# Side-chain swaps in a minibinder against a HypC/HybG/HupF chaperone

The target was a bacterial hydrogenase formation chaperone of the HypC/HybG/HupF family.

Target sequence: MCIGIPARIIELLDAECYLAIAELNGEKRSISIAALVDDEHPAESCVGEWVLVHVGFAVSRLDEAEALQRLALLNELGTIQSTLGTS

Starting binder: SMEILMTIAELQEILRKLMEESDEVEDAPEELRRLRLFFYFTRDFLREAKYMEDEELLRNLLRKFRKRLKKMKKKLKRIKAEKAAEGGHN

Predicted structure:
Amino acid sequence: MCIGIPARIIELLDAECYLAIAELNGEKRSISIAALVDDEHPAESCVGEWVLVHVGFAVSRLDEAEALQRLALLNELGTIQSTLGTS
Amino acid sequence: SMEILMTIAELQEILRKLMEESDEVEDAPEELRRLRLFFYFTRDFLREAKYMEDEELLRNLLRKFRKRLKKMKKKLKRIKAEKAAEGGHN
Repeated sequence: MCIGIPARIIELLDAECYLAIAELNGEKRSISIAALVDDEHPAESCVGEWVLVHVGFAVSRLDEAEALQRLALLNELGTIQSTLGTS
Repeated sequence: SMEILMTIAELQEILRKLMEESDEVEDAPEELRRLRLFFYFTRDFLREAKYMEDEELLRNLLRKFRKRLKKMKKKLKRIKAEKAAEGGHN
């Protein structure tokens, strides 16, 4: 089972509360980036990055090639619509 | 591991108290509504945490969320103090 859905972080909503807007399959949603931020990676550095999102929070960073590969697999399996649309 | 489960339970209790405290504030300012959203995401993360197989990753995430909750507790106290002192004026 995939541990998350690839998404791209579009903008910060509130850096102090670790909130960002990410795009998941063309749909924008708020997510938590609290797990990604540290002294070496401030919240601002997350904008434009690809991440895996699980239960509303970003768990890890992906490079673009890996993110697109994962999205292609999800689209081929036909599961991405139900994962995003029913929650 | 027992240590991880105890840490999760500790953080869940801390969060529960913070969420109750934040719910006491009526007519919440935007800053508090965003803080509540952080609490909701953290609650959902902690509910899933015991099912994570990578214990090293989980320990690191729990350490980060402990620090985050301490920071947000201070933020909540500041918001409540400002609201009480000014009758809701920011």

All structures and binding changes described here were predicted by computation, not observed in experiments.

## Candidate 1: F38R and E48D

Both swaps lay in binder helix 2, where Phe38 rested against target Cys17 and Tyr18, and Glu48 against target Val55. Predicted affinity fell sharply, and the starting design remained the current lead. No reliable complex emerged. Placing a charge on a largely nonpolar patch may have been costly, although the shorter acid could also have contributed.

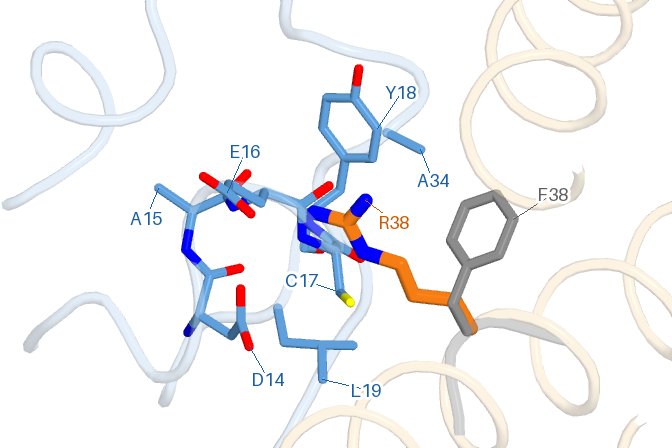
F38R overlaid on the earlier pose near target Cys17 and Tyr18, with the old side chain gray, the new one orange and target residues blue. Throughout, dashed lines are the polar contacts of just the one model drawn; the text counts only contacts that most of the models share.

## Candidate 2: R68A and K71M

In binder helix 3, Arg68 lay against target Tyr18 and hydrogen-bonded to it and to the Val37 backbone, while binder Lys71 grazed the same tyrosine. Predicted affinity was lower, and the swaps were dropped. The binder's placement became uncertain, plausibly because alanine could supply neither arginine's reach nor its hydrogen bonds.

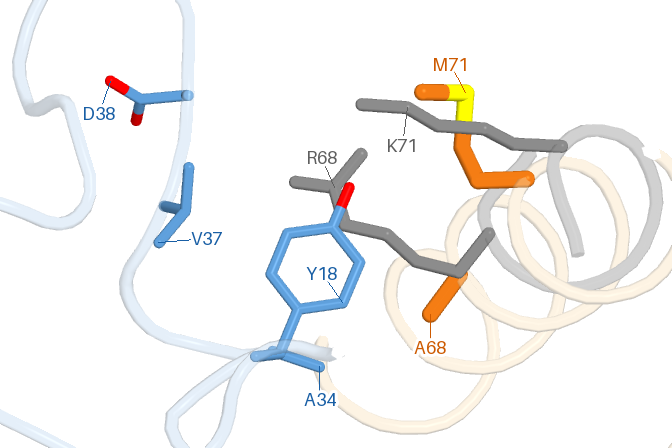
R68A and K71M beside target Tyr18, Ala34, Val37 and Asp38.

## Candidate 3: F41A, E48Q and R68L

The binder's Phe41, in helix 2, covered target Leu19, Ser30, Ile31, Ser32 and Gly56. Its Glu48 met target Val55, and its Arg68 engaged target Tyr18 and Val37. The combination was predicted to diminish binding and was set aside. Without a dependable structure, lost packing at position 41 and lost hydrogen bonds at 68 were both possible causes.

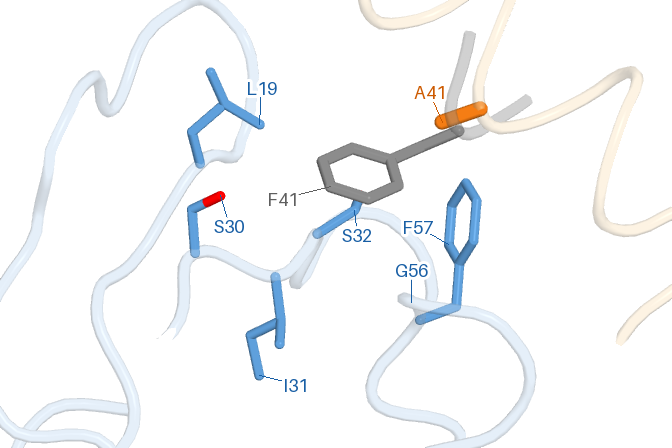
F41A among target Leu19, Ser30, Ile31 and Ser32.

## Candidate 4: F41Y and L61W

One swap added a hydroxyl to binder Phe41, over the target's Ser30 strand. The other enlarged Leu61 in binder helix 3, which touched target Ala35. Predicted affinity rose, making this the current lead. Binder Tyr41 hydrogen-bonded to the side chain and backbone of target Ser30 and touched Phe57, while binder Trp61 spanned target Ala35 and Val59. Either the polar bonds or the wider nonpolar coverage could have helped.

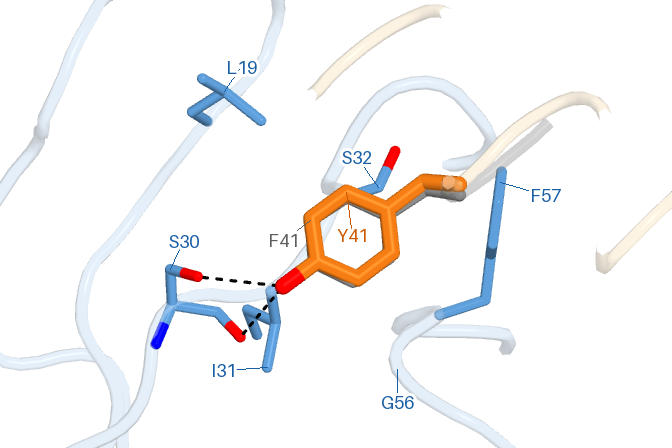
F41Y with target Ser30, Ile31, Ser32 and Phe57.

## Candidate 5: R34M and E48T

Arg34, in binder helix 2, lay across target Leu13, Asp14 and Leu19, forming a salt bridge with Asp14 and a hydrogen bond to the Leu13 backbone. Binder Glu48 hydrogen-bonded to target His54. Predicted affinity was essentially unchanged, so the current lead stood. Binder Met34 kept arginine's packing and added target Cys17, whereas binder Thr48 scarcely reached the histidine. Nonpolar contact may have offset the missing polar bonds.

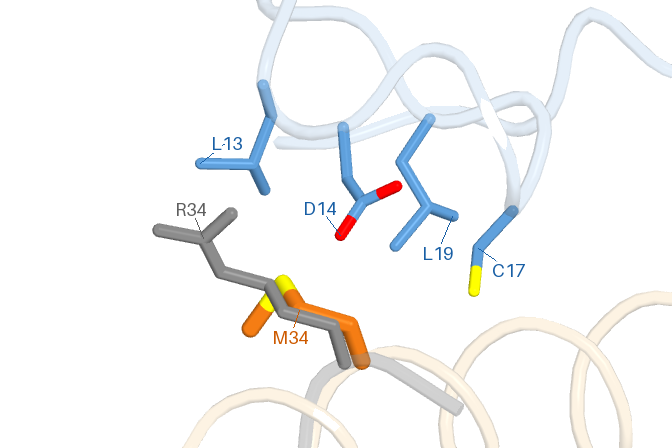
R34M near target Leu13, Asp14, Cys17 and Leu19.

## Candidate 6: R34I and W61F

Isoleucine replaced binder Arg34, the partner of target Leu13, Asp14 and Leu19, and phenylalanine replaced binder Trp61, which spanned target Ala35 and Val59. The result was a predicted loss, and neither was kept. The isoleucine touched only target Asp14 and Cys17, and the phenylalanine only Ala35. Leaving the target's leucines and Val59 less covered was a likely cost.

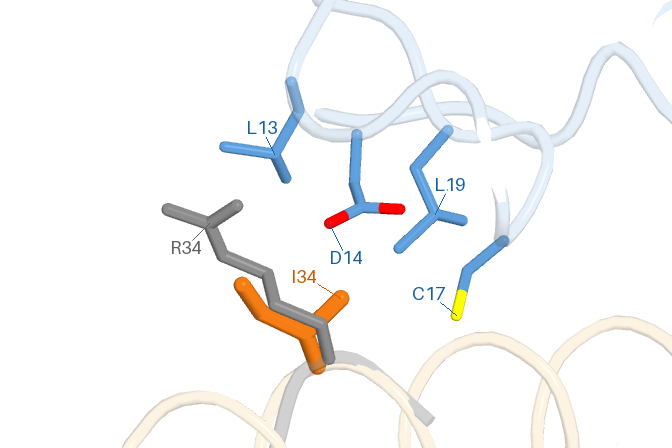
R34I alongside target Leu13, Asp14, Cys17 and Leu19.

## Candidate 7: L37V, E53V and F65L

The binder's Leu37, in helix 2, touched target Leu19. Its loop residue Glu53 brushed target Met1, and its Phe65, in helix 3, met target Ala34 and Phe57. Predicted affinity decreased greatly, leaving the current lead in place. No convincing binding mode was found. Shortening nonpolar side chains on both helices may have loosened the fit.

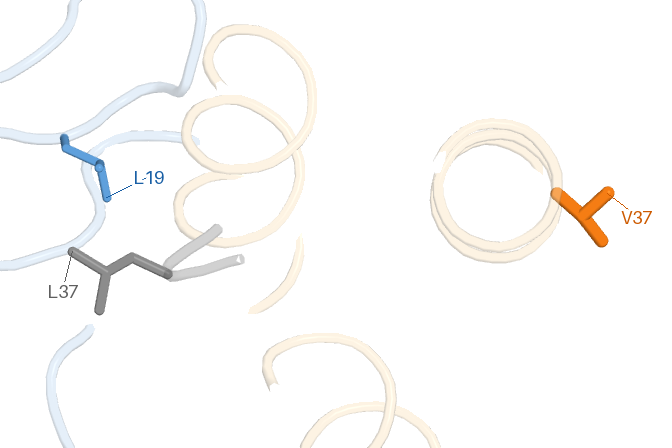
L37V superimposed on the earlier pose beside target Leu19.

## Candidate 8: T42V, F65W and R68A

Thr42, in binder helix 2, only skimmed target Phe57. Binder Phe65 contacted that ring and target Ala34, while binder Arg68 leaned on target Tyr18 and bonded to the Ala34 and Val37 backbones. A large predicted loss ruled the candidate out. The complex could not be modelled reliably. As in candidate 2, alanine removed hydrogen-bond donors, and the tryptophan may have added crowding.

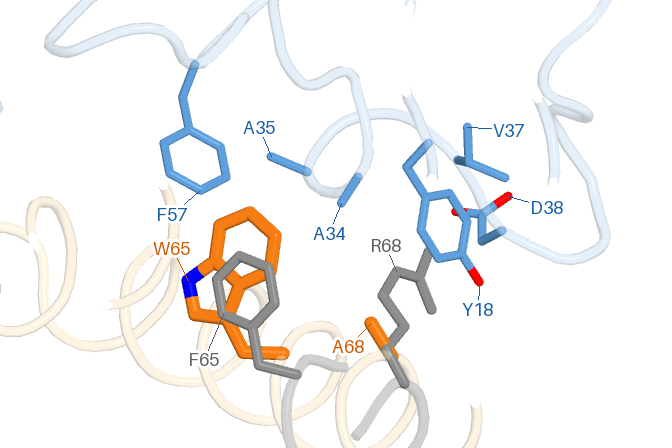
R68A and F65W with target Tyr18, Ala34, Val37 and Phe57.

## Candidate 9: L37Y and K75Y

Tyrosines replaced binder Leu37, against target Leu19, and Lys75 of binder helix 3, which formed a salt bridge with target Glu16. Predicted affinity was much lower, and the pair was discarded. The binding geometry was left in doubt. Tyrosine could not preserve the charge pair, and its ring may have fitted poorly at position 37.

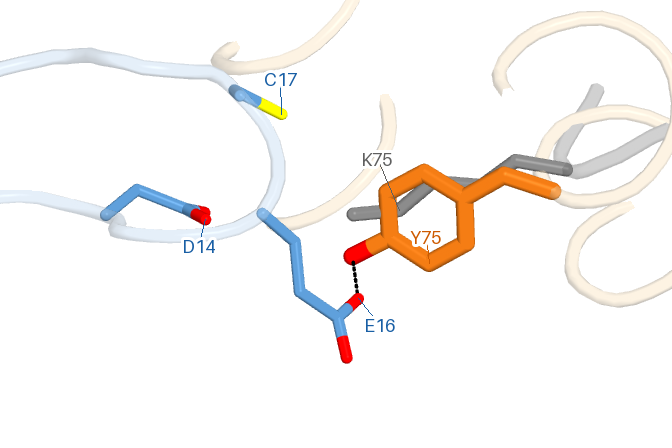
K75Y near target Asp14, Glu16 and Cys17.

## Candidate 10: A28E, Y41L and F65V

The binder's loop residue Ala28 had no lasting target contact. Its Tyr41 bonded to target Ser30 and covered the surrounding patch, and its Phe65 touched target Ala34 and Phe57. The swaps were predicted to boost binding, and all entered the current lead.

Binder Leu41 touched just target Ile31 and Ser32, and binder Val65 just target Phe57. Elsewhere, the binder's Trp61 gained a hydrogen bond to the target Val59 backbone and its Met72 reached target Cys17, though its Phe38 left target Tyr18. Smaller side chains may have let the helices settle differently. The bonds to target Ser30 appeared dispensable.

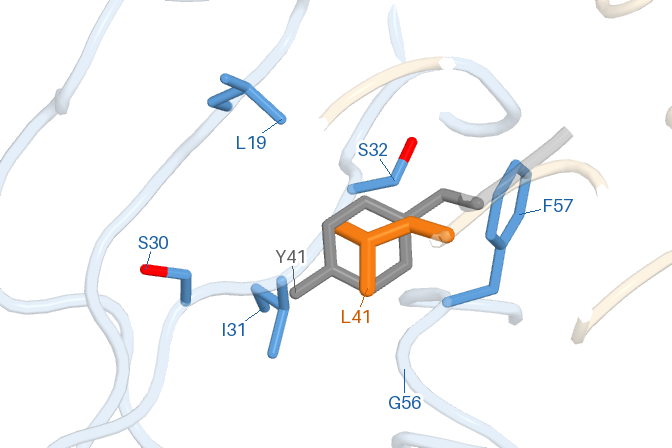
Y41L among target Leu19, Ser30, Ile31 and Ser32.

## Candidate 11: R34S and L41F

Serine replaced binder Arg34 at target Leu13, Asp14 and Leu19, while binder Leu41, on target Ile31 and Ser32, reverted to phenylalanine. Predicted affinity fell steeply, and the current lead was retained. The serine hydrogen-bonded to target Asp14 but missed the leucines. The ring touched more of the target, yet binder Val65 lost target Phe57, suggesting that bulk at position 41 disturbed neighboring packing.

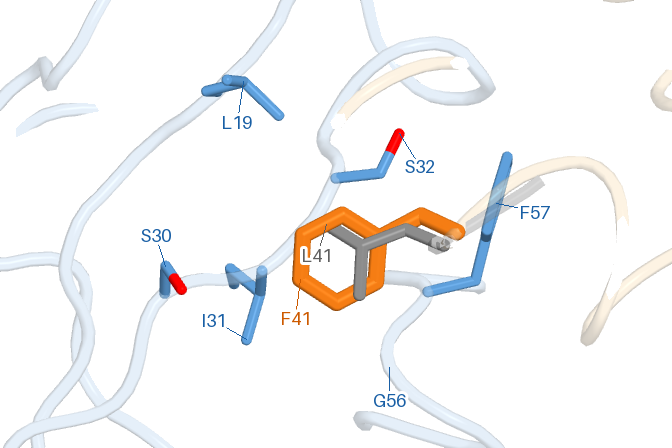
L41F with target Leu19, Ile31, Ser32 and Phe57.

## Candidate 12: L37F and L41K

Two leucines in binder helix 2 changed: Leu37, against target Leu19, and Leu41, against target Ile31 and Ser32. The pair was predicted to diminish binding greatly and was not adopted. Binder Phe37 additionally reached target Leu13, while binder Lys41 hydrogen-bonded to target Ser30 but lost Ile31. The cost of stripping water from a charged amine may have outweighed the new bonds.

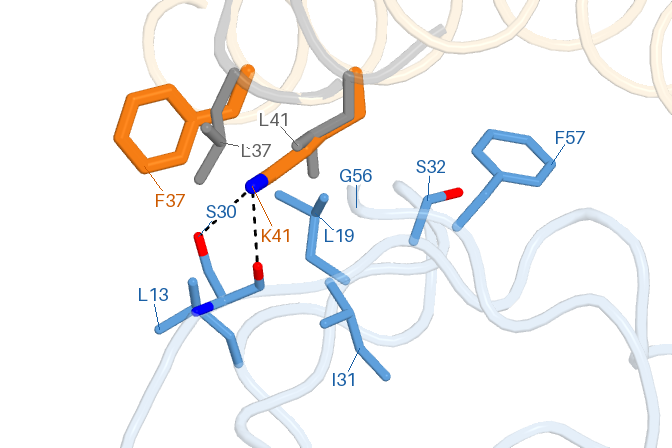
L41K and L37F beside target Leu13, Leu19, Ser30 and Ser32.

## Candidate 13: D44I, K64R and K75R

Asp44, in binder helix 2, grazed target Val55. In helix 3, binder Lys64 touched target Ala35, bonded to its backbone and paired with Asp38, while binder Lys75 paired with target Glu16 and touched Cys17. Predicted affinity decreased sharply, so the current lead stayed. No trustworthy structure was available to explain why. Both arginines conserved charge, leaving their bulkier tips or the isoleucine as suspects.

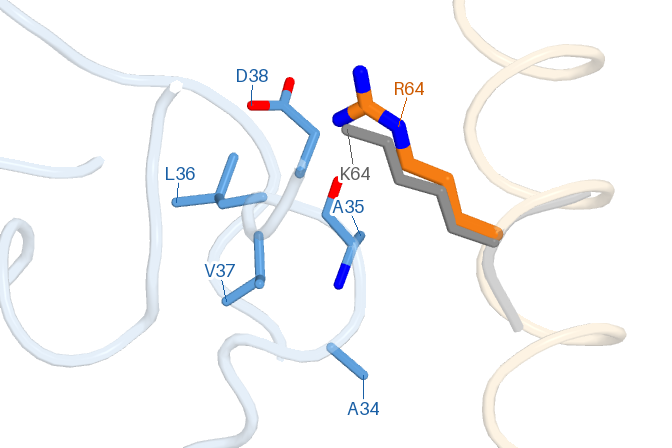
K64R placed on the earlier pose near target Ala35, Val37 and Asp38.

## Candidate 14: R34M and W61V

Methionine replaced binder Arg34, the salt-bridge partner of target Asp14. Valine replaced binder Trp61, which covered target Ala35 and Val59 and bonded to the latter's backbone. Predicted affinity increased greatly, and this became the current lead.

Binder Met34 lay across target Leu13, Asp14, Cys17 and Leu19, and binder Val61 nestled among target Ala35, Phe57 and Val59. The binder's Thr42, Phe45 and Leu57 gained packing against target Phe57, His54 and Val59, respectively. Compact valine plausibly allowed a closer approach. R34M had been part of a neutral pair in candidate 5, which hinted at a larger role for W61V without isolating it.

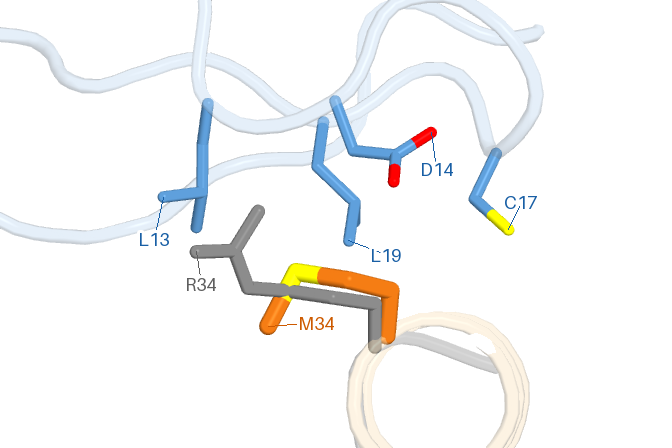
R34M with target Leu13, Asp14, Cys17 and Leu19.

## Candidate 15: F38I, E53W and V61R

The binder's Phe38 touched target Cys17, its Glu53 met target Met1, and its Val61 sat among target Ala35, Phe57 and Val59. The predicted loss was large, and the swaps went no further. Although the binder could not be placed with confidence, a long, charged arginine seemed ill suited to valine's nonpolar surroundings.

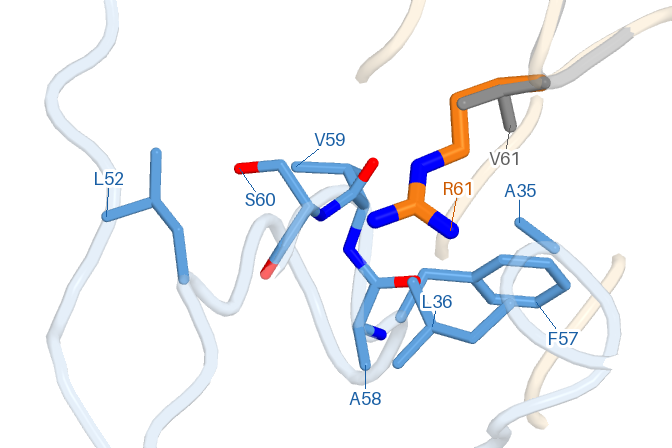
V61R overlaid on the earlier pose among target Ala35, Phe57 and Val59.

## Candidate 16: L41G, T42N and K64M

Binder Leu41 contacted target Ile31 and Ser32, and binder Thr42 met target Phe57. Binder Lys64 touched target Ala35, bonded to the Val37 backbone and paired with Asp38. Predicted affinity was far lower, and the current lead held. Asparagine kept target Phe57, but glycine made almost no contact and methionine retained only target Ala35. Packing on target Cys17, Tyr18 and Leu19 also thinned. A cavity, a more flexible helix and the missing salt bridge could each have contributed.

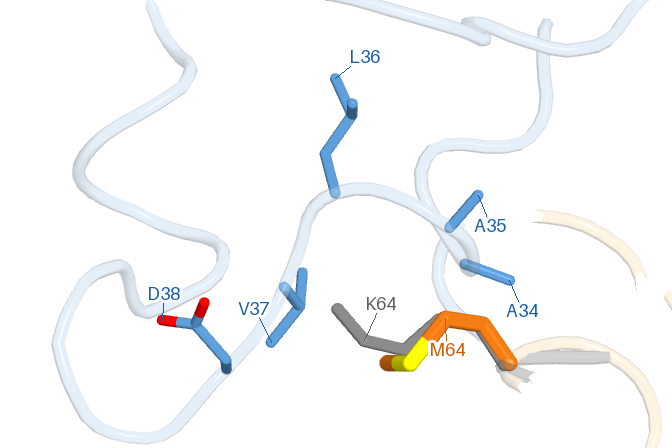
K64M beside target Ala35, Val37 and Asp38.

## Candidate 17: Y51H, E53D and R68Q

Tyr51, in binder helix 2, brushed target Cys2, and binder Glu53 touched target Met1. Binder Arg68 rested on target Tyr18 and Ala34, hydrogen-bonding to Tyr18 and the Ala34 and Val37 backbones. Predicted affinity hardly moved, and the current lead was kept. Binder Asp53 lost steady contact and binder Lys71 released target Tyr18, but glutamine reproduced arginine's interactions. Hydrogen bonding therefore seemed more important than charge at position 68.

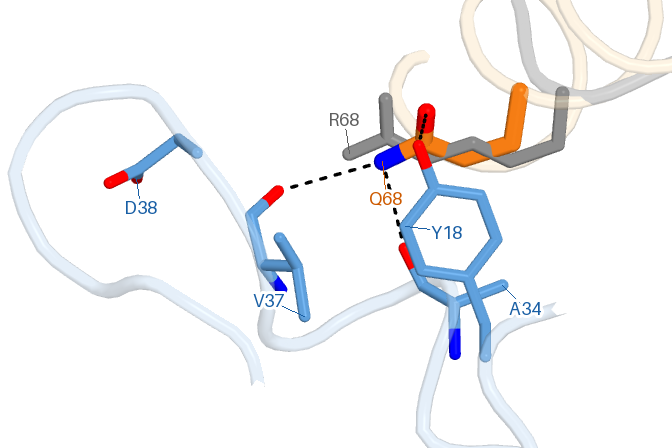
R68Q near target Tyr18, Ala34, Val37 and Asp38.

## Candidate 18: L37M and L57I

Binder Leu37 rested on target Leu19, and Leu57, in binder helix 3, on target Val59. The swaps brought a large predicted loss and were rejected. Methionine made no lasting contact, isoleucine scarcely reached the valine, and binder Leu35 and Lys71 lost packing on target Cys17 and Tyr18, respectively. Since both replacements were nonpolar, shape probably mattered at one or both sites.

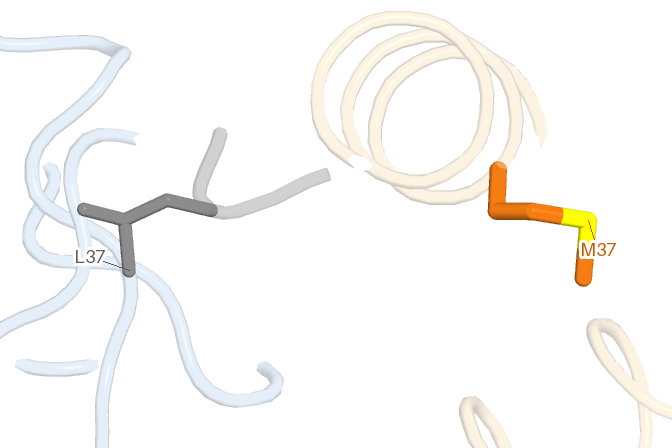
L37M with the old binder superimposed on the new pose and no target residue near enough to draw.

## Candidate 19: M34S and R68Q

Binder Met34 covered target Leu13, Asp14, Cys17 and Leu19, while binder Arg68 bonded to target Tyr18, Ala34 and Val37. Predicted affinity stayed about level, and the current lead remained. Glutamine again preserved those bonds, and serine traded the target's leucines for a hydrogen bond to its Asp14. This tolerance of serine pointed to L41F as the likelier liability in candidate 11.

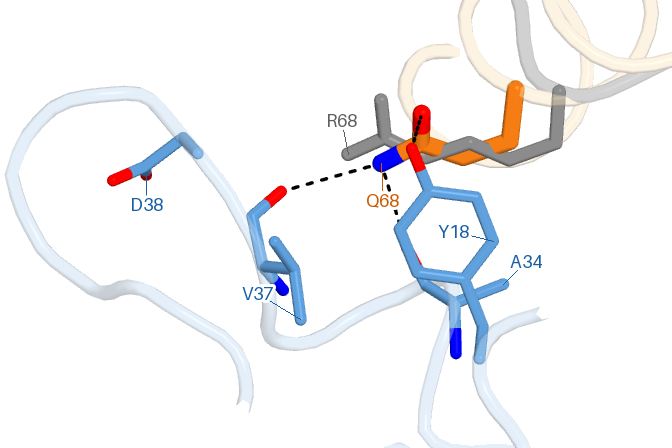
R68Q alongside target Tyr18, Ala34, Val37 and Asp38.

## What the target favored

Candidate 14 was the best overall, with predicted affinity far higher than that of the starting design. Relative to the start, it carried A28E, R34M, F41L, L61V and F65V.

Final binder: SMEILMTIAELQEILRKLMEESDEVEDEPEELRMLRLFFYLTRDFLREAKYMEDEELLRNVLRKVRKRLKKMKKKLKRIKAEKAAEGGHN

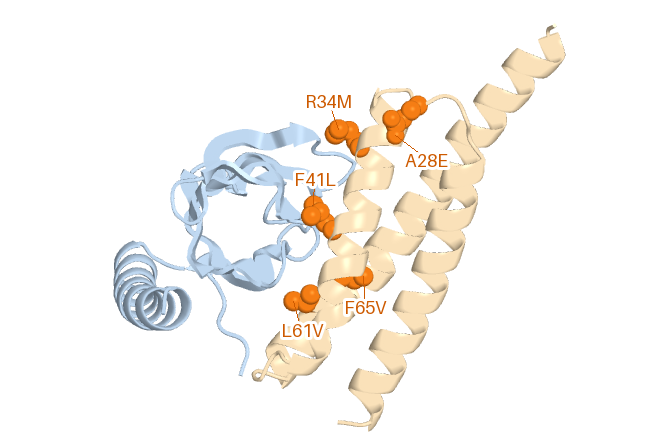
The final complex, with the target pale blue, the binder pale orange and side chains that differ from the start as orange spheres.

The predictions favored a nonpolar core of moderately sized side chains on binder helices 2 and 3: leucine at 41 against target Ile31 and Ser32, and valines at 61 and 65 around target Phe57. They also favored keeping binder Leu37, Phe38 and Leu57 against target Leu19, Cys17 and Val59, respectively.

Around this core, they favored a long hydrogen-bond donor at binder position 68, arginine or glutamine, and lysines at 64 and 75 opposite target Asp38 and Glu16. Binder position 34 was more permissive, accepting methionine or serine without a salt bridge.

Predicted losses accompanied positive charge at binder positions 38, 41 or 61, alanine or glycine at 41, nonpolar residues at 68, and every replacement tried for Leu37. Because swaps came in groups, these single-position preferences remained inferences. Overall, the predictions favored side chains that let both helices fit the target together over those that made the most contacts individually.